# Shaping a minibinder for a tRNA-binding domain

A tyrosine, set on a strand with isoleucines for neighbours, is the most distinctive residue on one face of this target, a tRNA-binding domain-containing protein. Here we compare variants of an 88-residue helical minibinder against it.

Target sequence: MNRLKERTDYETFQKLDIRIGRIISVDSFPEARKPAYKLKIYFGDDIGILNSSAQITNYKPEDLLGRLVVAVVNFPPKRVANFISQVLVLGSITKDGVKLLSVDEGAVPGDYVA

Starting binder: NNGLTKEERERKDKEDDWKDLRGFLISAGKMAMAEQGLKTKEGVKEALKVIVKEGSLLAKKFKFTDKDYKQIAKEALEMLEKYLEENQ

This is the structural model for those sequences.
């Protein structure tokens, strides 16, 4: 049962830097303990390219390549096996795996998300 | 509904994809320059060759021809060379 989390405020939400990024590379990640991909994600010229490990092997790589995603870009980097993951790609947590958030046509890499 | 005709939307999408792919090449090039200490146009050009190979699948996904991607890569190289000159 997923109960409502404790109340928070707008100031706390604003501390997250959430951006639109484009997946530009999808590689296998056999060293990971759970099935995952290594992603390179482009977030526009100011931020550039950041790496992510994401447990989204429920998707085929060809369906991920070029896809726009929603990601938090300002967490401390996290070591996953032999890889440093810099961003958290957001999605719905389901019984069939993570289902990625989508954005309407017209959004571009680097756009803020609020 | 963004107020564009079908043809206008397709042209804008292609322009946006062009900018994104070019931006990717430039960003990757700047990272390589910093990591490898590149100070010459020749070094930048060599680093970009590797990066261009990595972007080729994305270019195909965006449905750019080989001719288009060569032009995108040329533009990225010119911008990286200008960046190199401005940061000397």
């Amino acid at each position: 049962m997923n109960r409502l989390k404790e109340r928070t405020d707008y100031e706390t939400f604003q501390k997250l830097d959430i951006r639109i990024g484009r997946i530009i590379s999808v590689d296998s990640f056999p060293e990971a303990r759970k099935p995952a991909y290594k992603l390179k994600i482009y977030f526009g010229d100011d931020i550039g390219i950041l790496n992510s490990s994401a447990q989204i092997t429920n998707y085929k790589p060809e369906d991920l390549l070029g896809r726009l995603v929603v990601a938090v870009v300002n967490f401390p980097p996290k070591r996953v096996a032999n890889f440093i993951s810099q961003v958290l790609v957001l999605g719905s947590i389901t019984k069939d795996g993570v289902k990625l958030l989508s954005v309407d046509e017209g959004a571009v890499p680097g756009d803020y998300v609020a | 509904n963004n107020g564009l005709t079908k043809e206008e939307r397709e042209r804008k999408d292609k322009e946006d994809d062009w900018k994104d792919l070019r931006g990717f090449l430039i960003s990757a090039g700047k990272m390589a320059m910093a990591e490898q200490g590149l100070k010459t146009k020749e070094g930048v050009k060599e680093a970009l060759k590797v990066i261009v190979k990595e972007g080729s699948l994305l270019a195909k996904k965006f449905k750019f021809t080989d001719k288009d991607y060569k032009q995108i890569a040329k533009e990225a190289l010119e911008m990286l060379e200008k960046y190199l000159e401005e940061n000397q």

All structures are computed, and every effect on binding is a judgement of a modelled interface, not a measurement. Each variant makes substitutions in the reference, the best binder so far, which is initially the starting design.

## 1. Asp20 and Gly23

Problem: What happens with phenylalanine in place of Asp20 and methionine in place of Gly23, both on the binder's first helix?

Solution: The pair is predicted to diminish binding. Both add hydrophobic bulk, but neither this variant nor the starting design can be placed reliably on the target, so contacts offer no explanation.

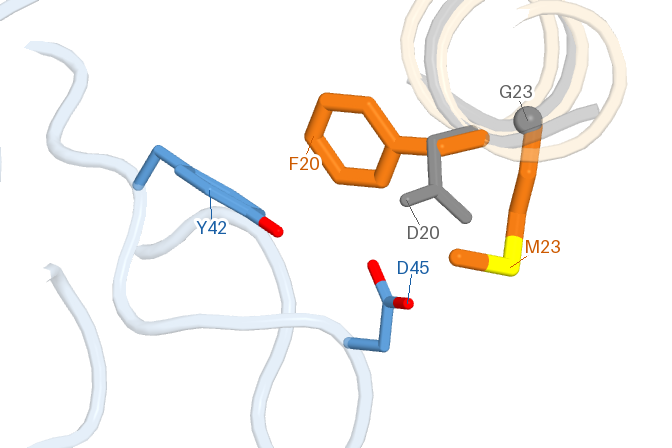
Phenylalanine and methionine (orange) in place of Asp20 and Gly23 (gray), with target Tyr42 and Asp45 (blue) and the old binder overlaid on the new pose. Only one of the repeated predictions is pictured each time, with dashes for its possible hydrogen bonds; the text counts only contacts that most of the models share.

## 2. Asp20 and Ser27

Problem: How does that helix take asparagine in place of Asp20 and threonine in place of Ser27?

Solution: Affinity is expected to fall. One substitution removes a charge and the other adds a methyl group. Their effects cannot be separated, and the pose remains uncertain.

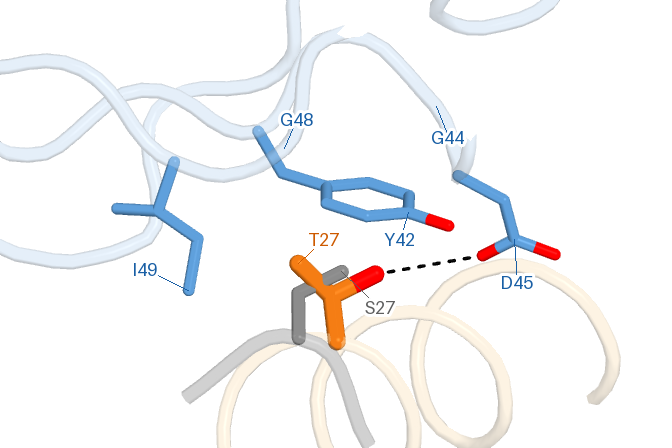
Threonine in place of Ser27, with target Tyr42, Gly44, Asp45, Gly48 and Ile49.

## 3. Gly55

Problem: What about tyrosine in place of Gly55, on the second helix?

Solution: Predicted binding is about the same. The new ring rests against target Ile24, a reasonable hydrophobic pairing, but it brings no clear advantage and is not kept.

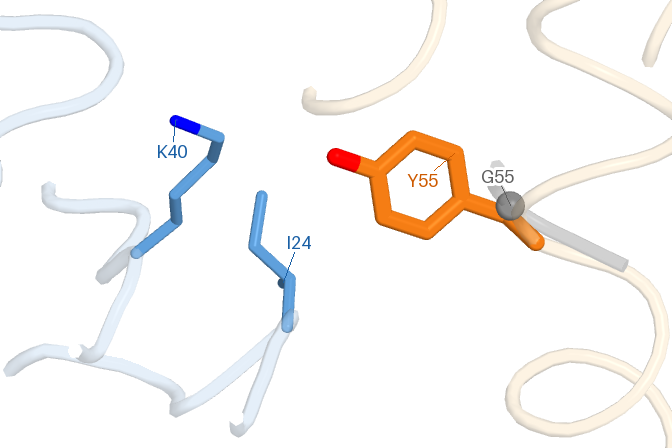
Tyrosine in place of Gly55, with target Ile24 and Lys40.

## 4. Lys61

Problem: Does isoleucine in place of Lys61 suit the second helix?

Solution: It is expected to reduce affinity. The binder's placement is still unresolved, so we can only guess that a long, positive side chain is more useful here than a branched hydrophobic one.

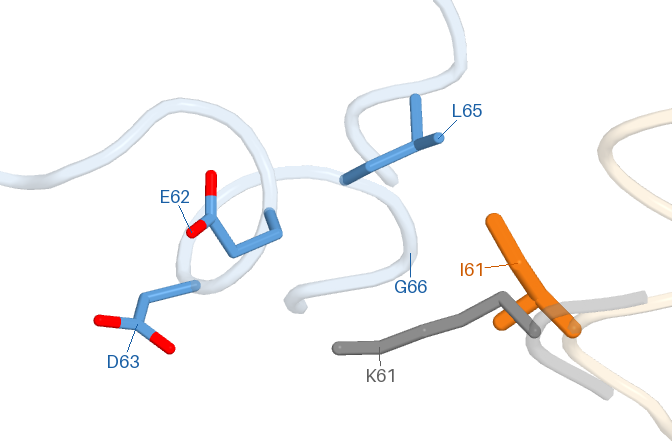
Isoleucine in place of Lys61, with target Glu62, Asp63, Leu65 and Gly66.

## 5. Phe62

Problem: What does tryptophan in place of Phe62 do, one position further along?

Solution: The larger ring is predicted to diminish binding. It may be harder to accommodate, though there is no dependable pose to confirm that.

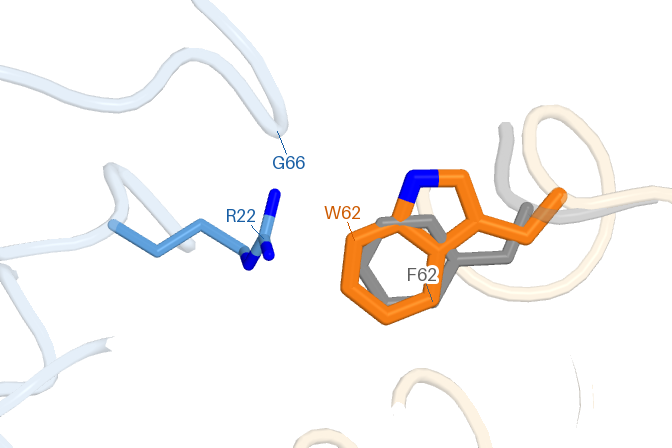
Tryptophan in place of Phe62, with target Arg22 and Gly66.

## 6. Leu57 and Phe62

Problem: How does the second helix fare with phenylalanine in place of Leu57 and aspartate in place of Phe62?

Solution: Together they are expected to reduce affinity. One position gains a ring while the other trades its ring for a negative charge. With the docking uncertain, neither can be singled out.

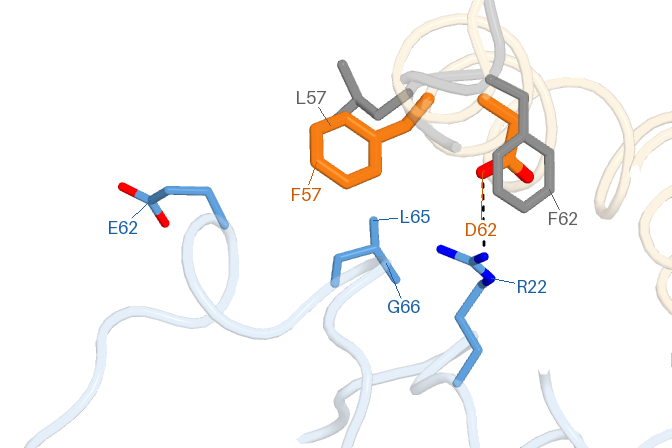
Phenylalanine and aspartate in place of Leu57 and Phe62, with target Arg22, Glu62, Leu65 and Gly66 and the old binder overlaid on the new pose.

## 7. Asp20

Problem: What follows from leucine in place of Asp20, alone on the first helix?

Solution: Predicted binding weakens. No reliable contacts explain why, but the result suggests that a purely hydrophobic side chain is a poor match for this position.

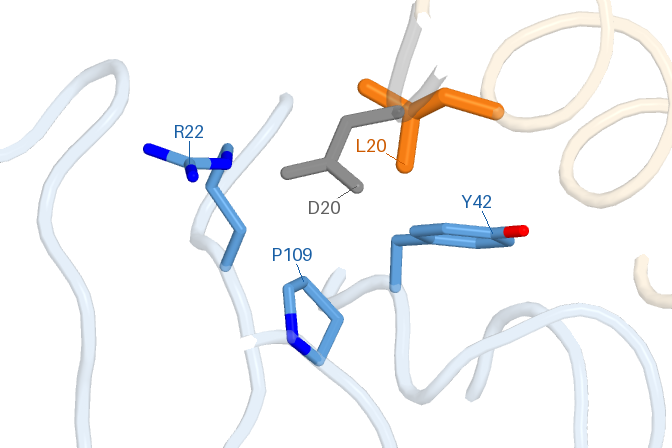
Leucine in place of Asp20, with target Arg22, Tyr42 and Pro109.

## 8. Ser27

Problem: How does arginine in place of Ser27, on the same helix, compare?

Solution: This substitution is predicted to diminish binding. A small hydroxyl-bearing side chain becomes long and charged, and the unsettled pose leaves open whether size or charge matters. The starting design remains the reference.

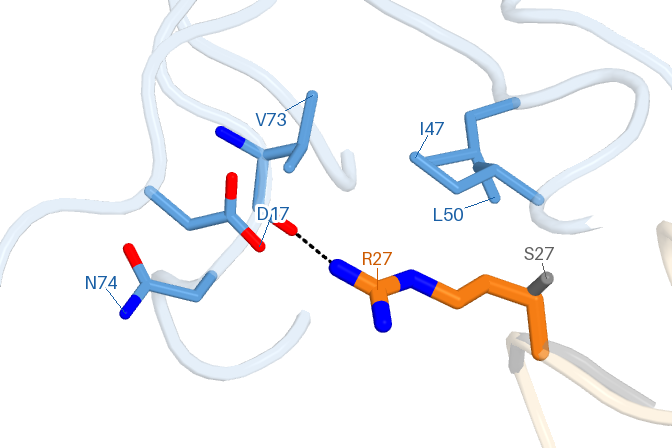
Arginine in place of Ser27, with target Asp17, Ile47, Leu50, Val73 and Asn74 and the old binder overlaid on the new pose.

## 9. Asp17

Problem: What is the effect of asparagine in place of Asp17, on the binder's first helix?

Solution: It is predicted to boost binding greatly, and the variant becomes the reference. The binder now takes a well-defined pose, yet Asn17 only grazes target Arg22, too little to explain so large a change. The amide keeps roughly the shape of the acid, so shedding a charge beside binder Asp13, Asp16 and Asp20 may ease repulsion along the helix.

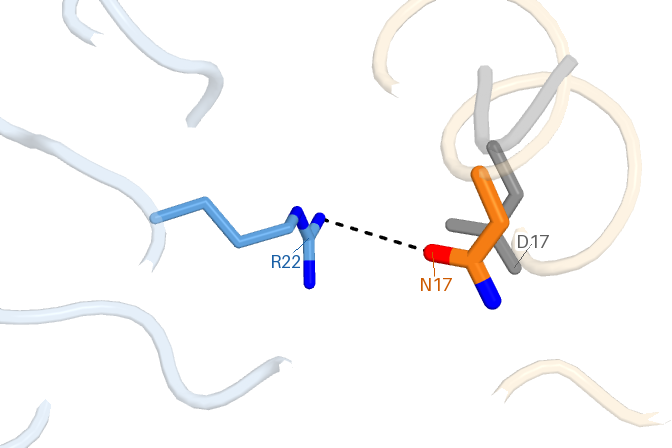
Asparagine in place of Asp17, with target Arg22.

## 10. Phe24

Problem: Does valine in place of Phe24 suit the first helix?

Solution: Valine is expected to enhance affinity and is carried forward. Phenylalanine lies against target Ile24 and Ile49, whereas valine meets target Ile24 and Tyr42. A compact hydrophobic group probably sits better on these strands. The gain comes even though binder Asp20 loses its packing against target Arg22.

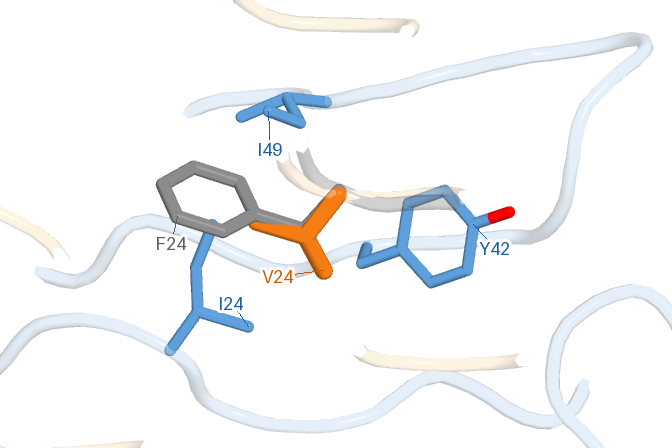
Valine in place of Phe24, with target Ile24, Tyr42 and Ile49.

## 11. Val24

Problem: And leucine in place of Val24?

Solution: Predicted binding drops sharply, so valine stays. Leucine keeps the contact with target Tyr42 but loses target Ile24, and a new hydrogen bond from binder Lys61 to the backbone of target Leu65 does not compensate. Since the larger phenylalanine does reach target Ile24, shape seems to matter as well as size, with valine's branch close to the backbone fitting best.

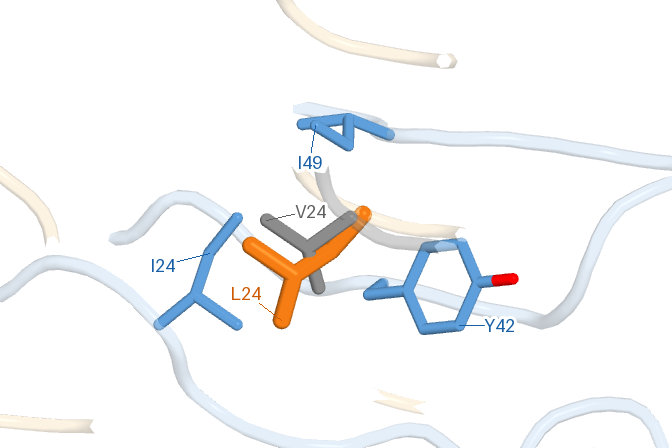
Leucine in place of Val24, with target Ile24, Tyr42 and Ile49.

## 12. Asp20

Problem: What happens on the first helix with glutamine in place of Asp20?

Solution: Expected affinity is essentially unchanged, and the reference keeps aspartate. Asp20 forms a salt bridge with target Arg22 and leans on target Pro109. Glutamine hydrogen-bonds to that arginine instead, and packs against target Arg22, Tyr42 and Pro109. The added packing may offset the lost charge pairing.

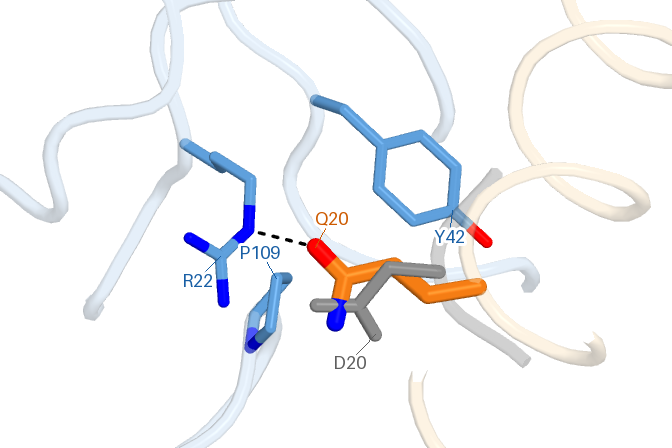
Glutamine in place of Asp20, with target Arg22, Tyr42 and Pro109.

## 13. Leu58

Problem: How does the second helix take lysine in place of Leu58?

Solution: Lysine is expected to reduce affinity severely. Leucine nestles against target Ile24 and Leu65, while the variant has no dependable pose. The likely cost is putting a charge on a hydrophobic patch.

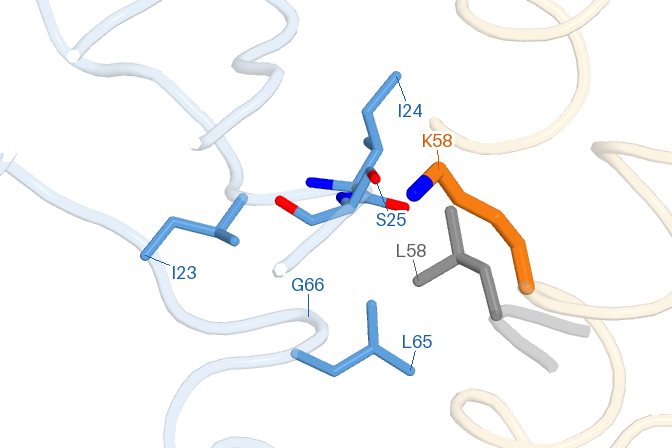
Lysine in place of Leu58, with target Ile23, Ile24, Ser25, Leu65 and Gly66 and the variant overlaid on the earlier pose.

## 14. Gly23 and Phe62

Problem: What about one substitution on each helix, leucine in place of Gly23 and methionine in place of Phe62?

Solution: A large loss of binding is predicted. Gly23 lightly brushes target Tyr42 and Asp45, and leucine brushes only the tyrosine. Phe62 lies against target Arg22, which methionine hardly reaches. Binder Leu57 gains contact with target Leu65, but the added bulk at 23, the missing ring at 62, or both appear to outweigh it.

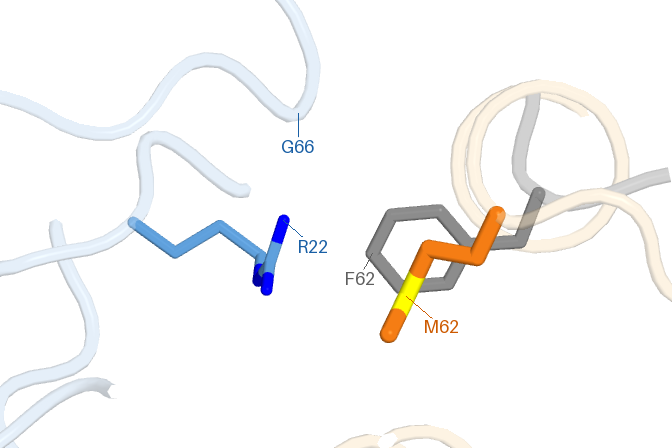
Methionine in place of Phe62, with target Arg22 and Gly66.

## 15. Gly23

Problem: What does tyrosine in place of Gly23 do on its own?

Solution: It is predicted to diminish binding greatly. The ring packs against target Tyr42 and Asp45, which glycine only skims, so more contact is not necessarily better. Glycine may let the first helix approach more closely than a bulky residue allows.

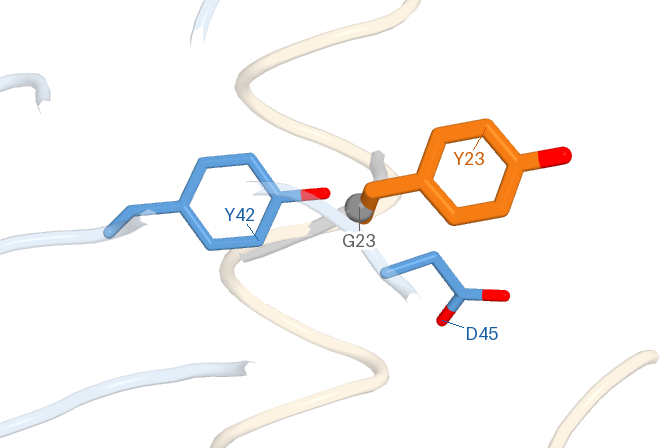
Tyrosine in place of Gly23, with target Tyr42 and Asp45.

## 16. Gly23 and Ser27

Problem: How does the first helix fare with glutamate in place of Gly23 and tryptophan in place of Ser27?

Solution: Expected affinity falls steeply. In the reference, Ser27 fits against target Tyr42 and Ile49, with Gly23 near target Tyr42 and Asp45. The variant cannot be placed with confidence. Glutamate might repel that aspartate and tryptophan might crowd the surface, but neither effect is isolated.

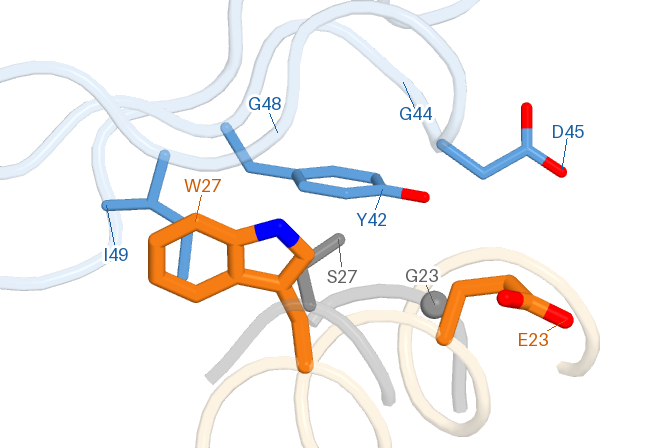
Tryptophan and glutamate in place of Ser27 and Gly23, with target Tyr42, Gly44, Asp45, Gly48 and Ile49.

## 17. Leu58 and Phe62

Problem: What comes of lysine in place of Leu58 together with tyrosine in place of Phe62, on the second helix?

Solution: The combination is predicted to diminish binding markedly. The pose becomes uncertain, with no reliable counterpart to Leu58 on target Ile24 and Leu65, or to Phe62 on target Arg22. Lysine alone causes a large predicted loss, so this says little about tyrosine.

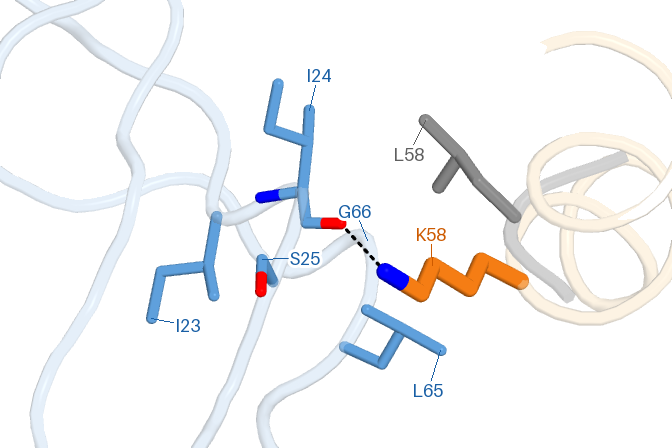
Lysine in place of Leu58, with target Ile23, Ile24, Ser25, Leu65 and Gly66.

## 18. Asp13 and Asp16

Problem: What happens with arginine in place of both Asp13 and Asp16, early in the first helix?

Solution: The pair is expected to enhance affinity and joins the reference. Asp13 sits near the like charge of target Glu105, and Asp16 has no consistent partner. Both arginines form salt bridges with that glutamate, and Arg16 also lies along target Gly106 and Val108. Turning repulsion into attraction at this loop plausibly explains the gain, though the credit belongs to the pair.

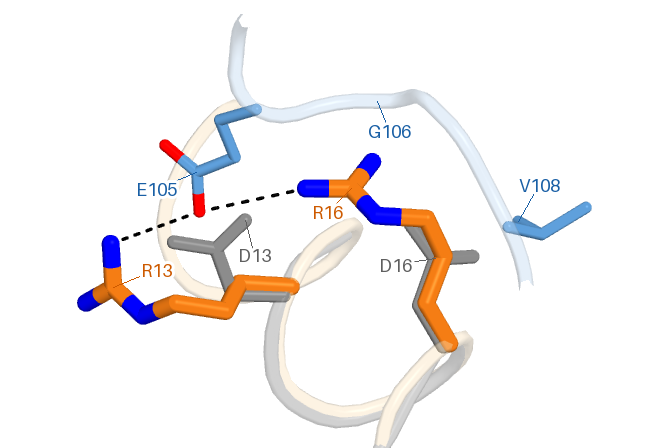
Arginines in place of Asp13 and Asp16, with target Glu105, Gly106 and Val108.

## What this target wants

The best design overall carries Arg13, Arg16, Asn17 and Val24. It has a confidently modelled interface and is predicted to bind far better than the starting design.

Final binder: NNGLTKEERERKRKERNWKDLRGVLISAGKMAMAEQGLKTKEGVKEALKVIVKEGSLLAKKFKFTDKDYKQIAKEALEMLEKYLEENQ

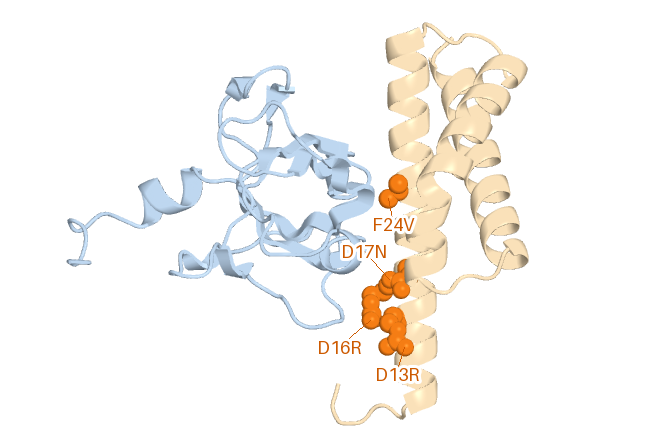
The final complex, with the target in pale blue, the binder in pale orange and the side chains that differ from the start as orange spheres.

The predictions favor well-fitted hydrophobic side chains over the target's nonpolar patch. Binder Val24 covers target Ile24 and Tyr42, and binder Leu58 covers target Ile24 and Leu65. Binder Met31, which no variant alters, rests on target Ile49. Beside target Tyr42, the small binder residues Gly23 and Ser27 are preferred.

Around that patch, the predictions favor complementary partners: arginines at binder positions 13 and 16 for target Glu105, neutral asparagine at 17, and aspartate or glutamine at 20 for target Arg22. The ring of binder Phe62 also packs against that arginine, while binder Lys61 hydrogen-bonds to the backbone of target Glu62 and lies against target Leu65.

The computed results argue against bulk at binder positions 23 and 27, leucine at 20 or 24, lysine at 58, isoleucine at 61, tryptophan at 62, and a cluster of acids on the helix near target Glu105.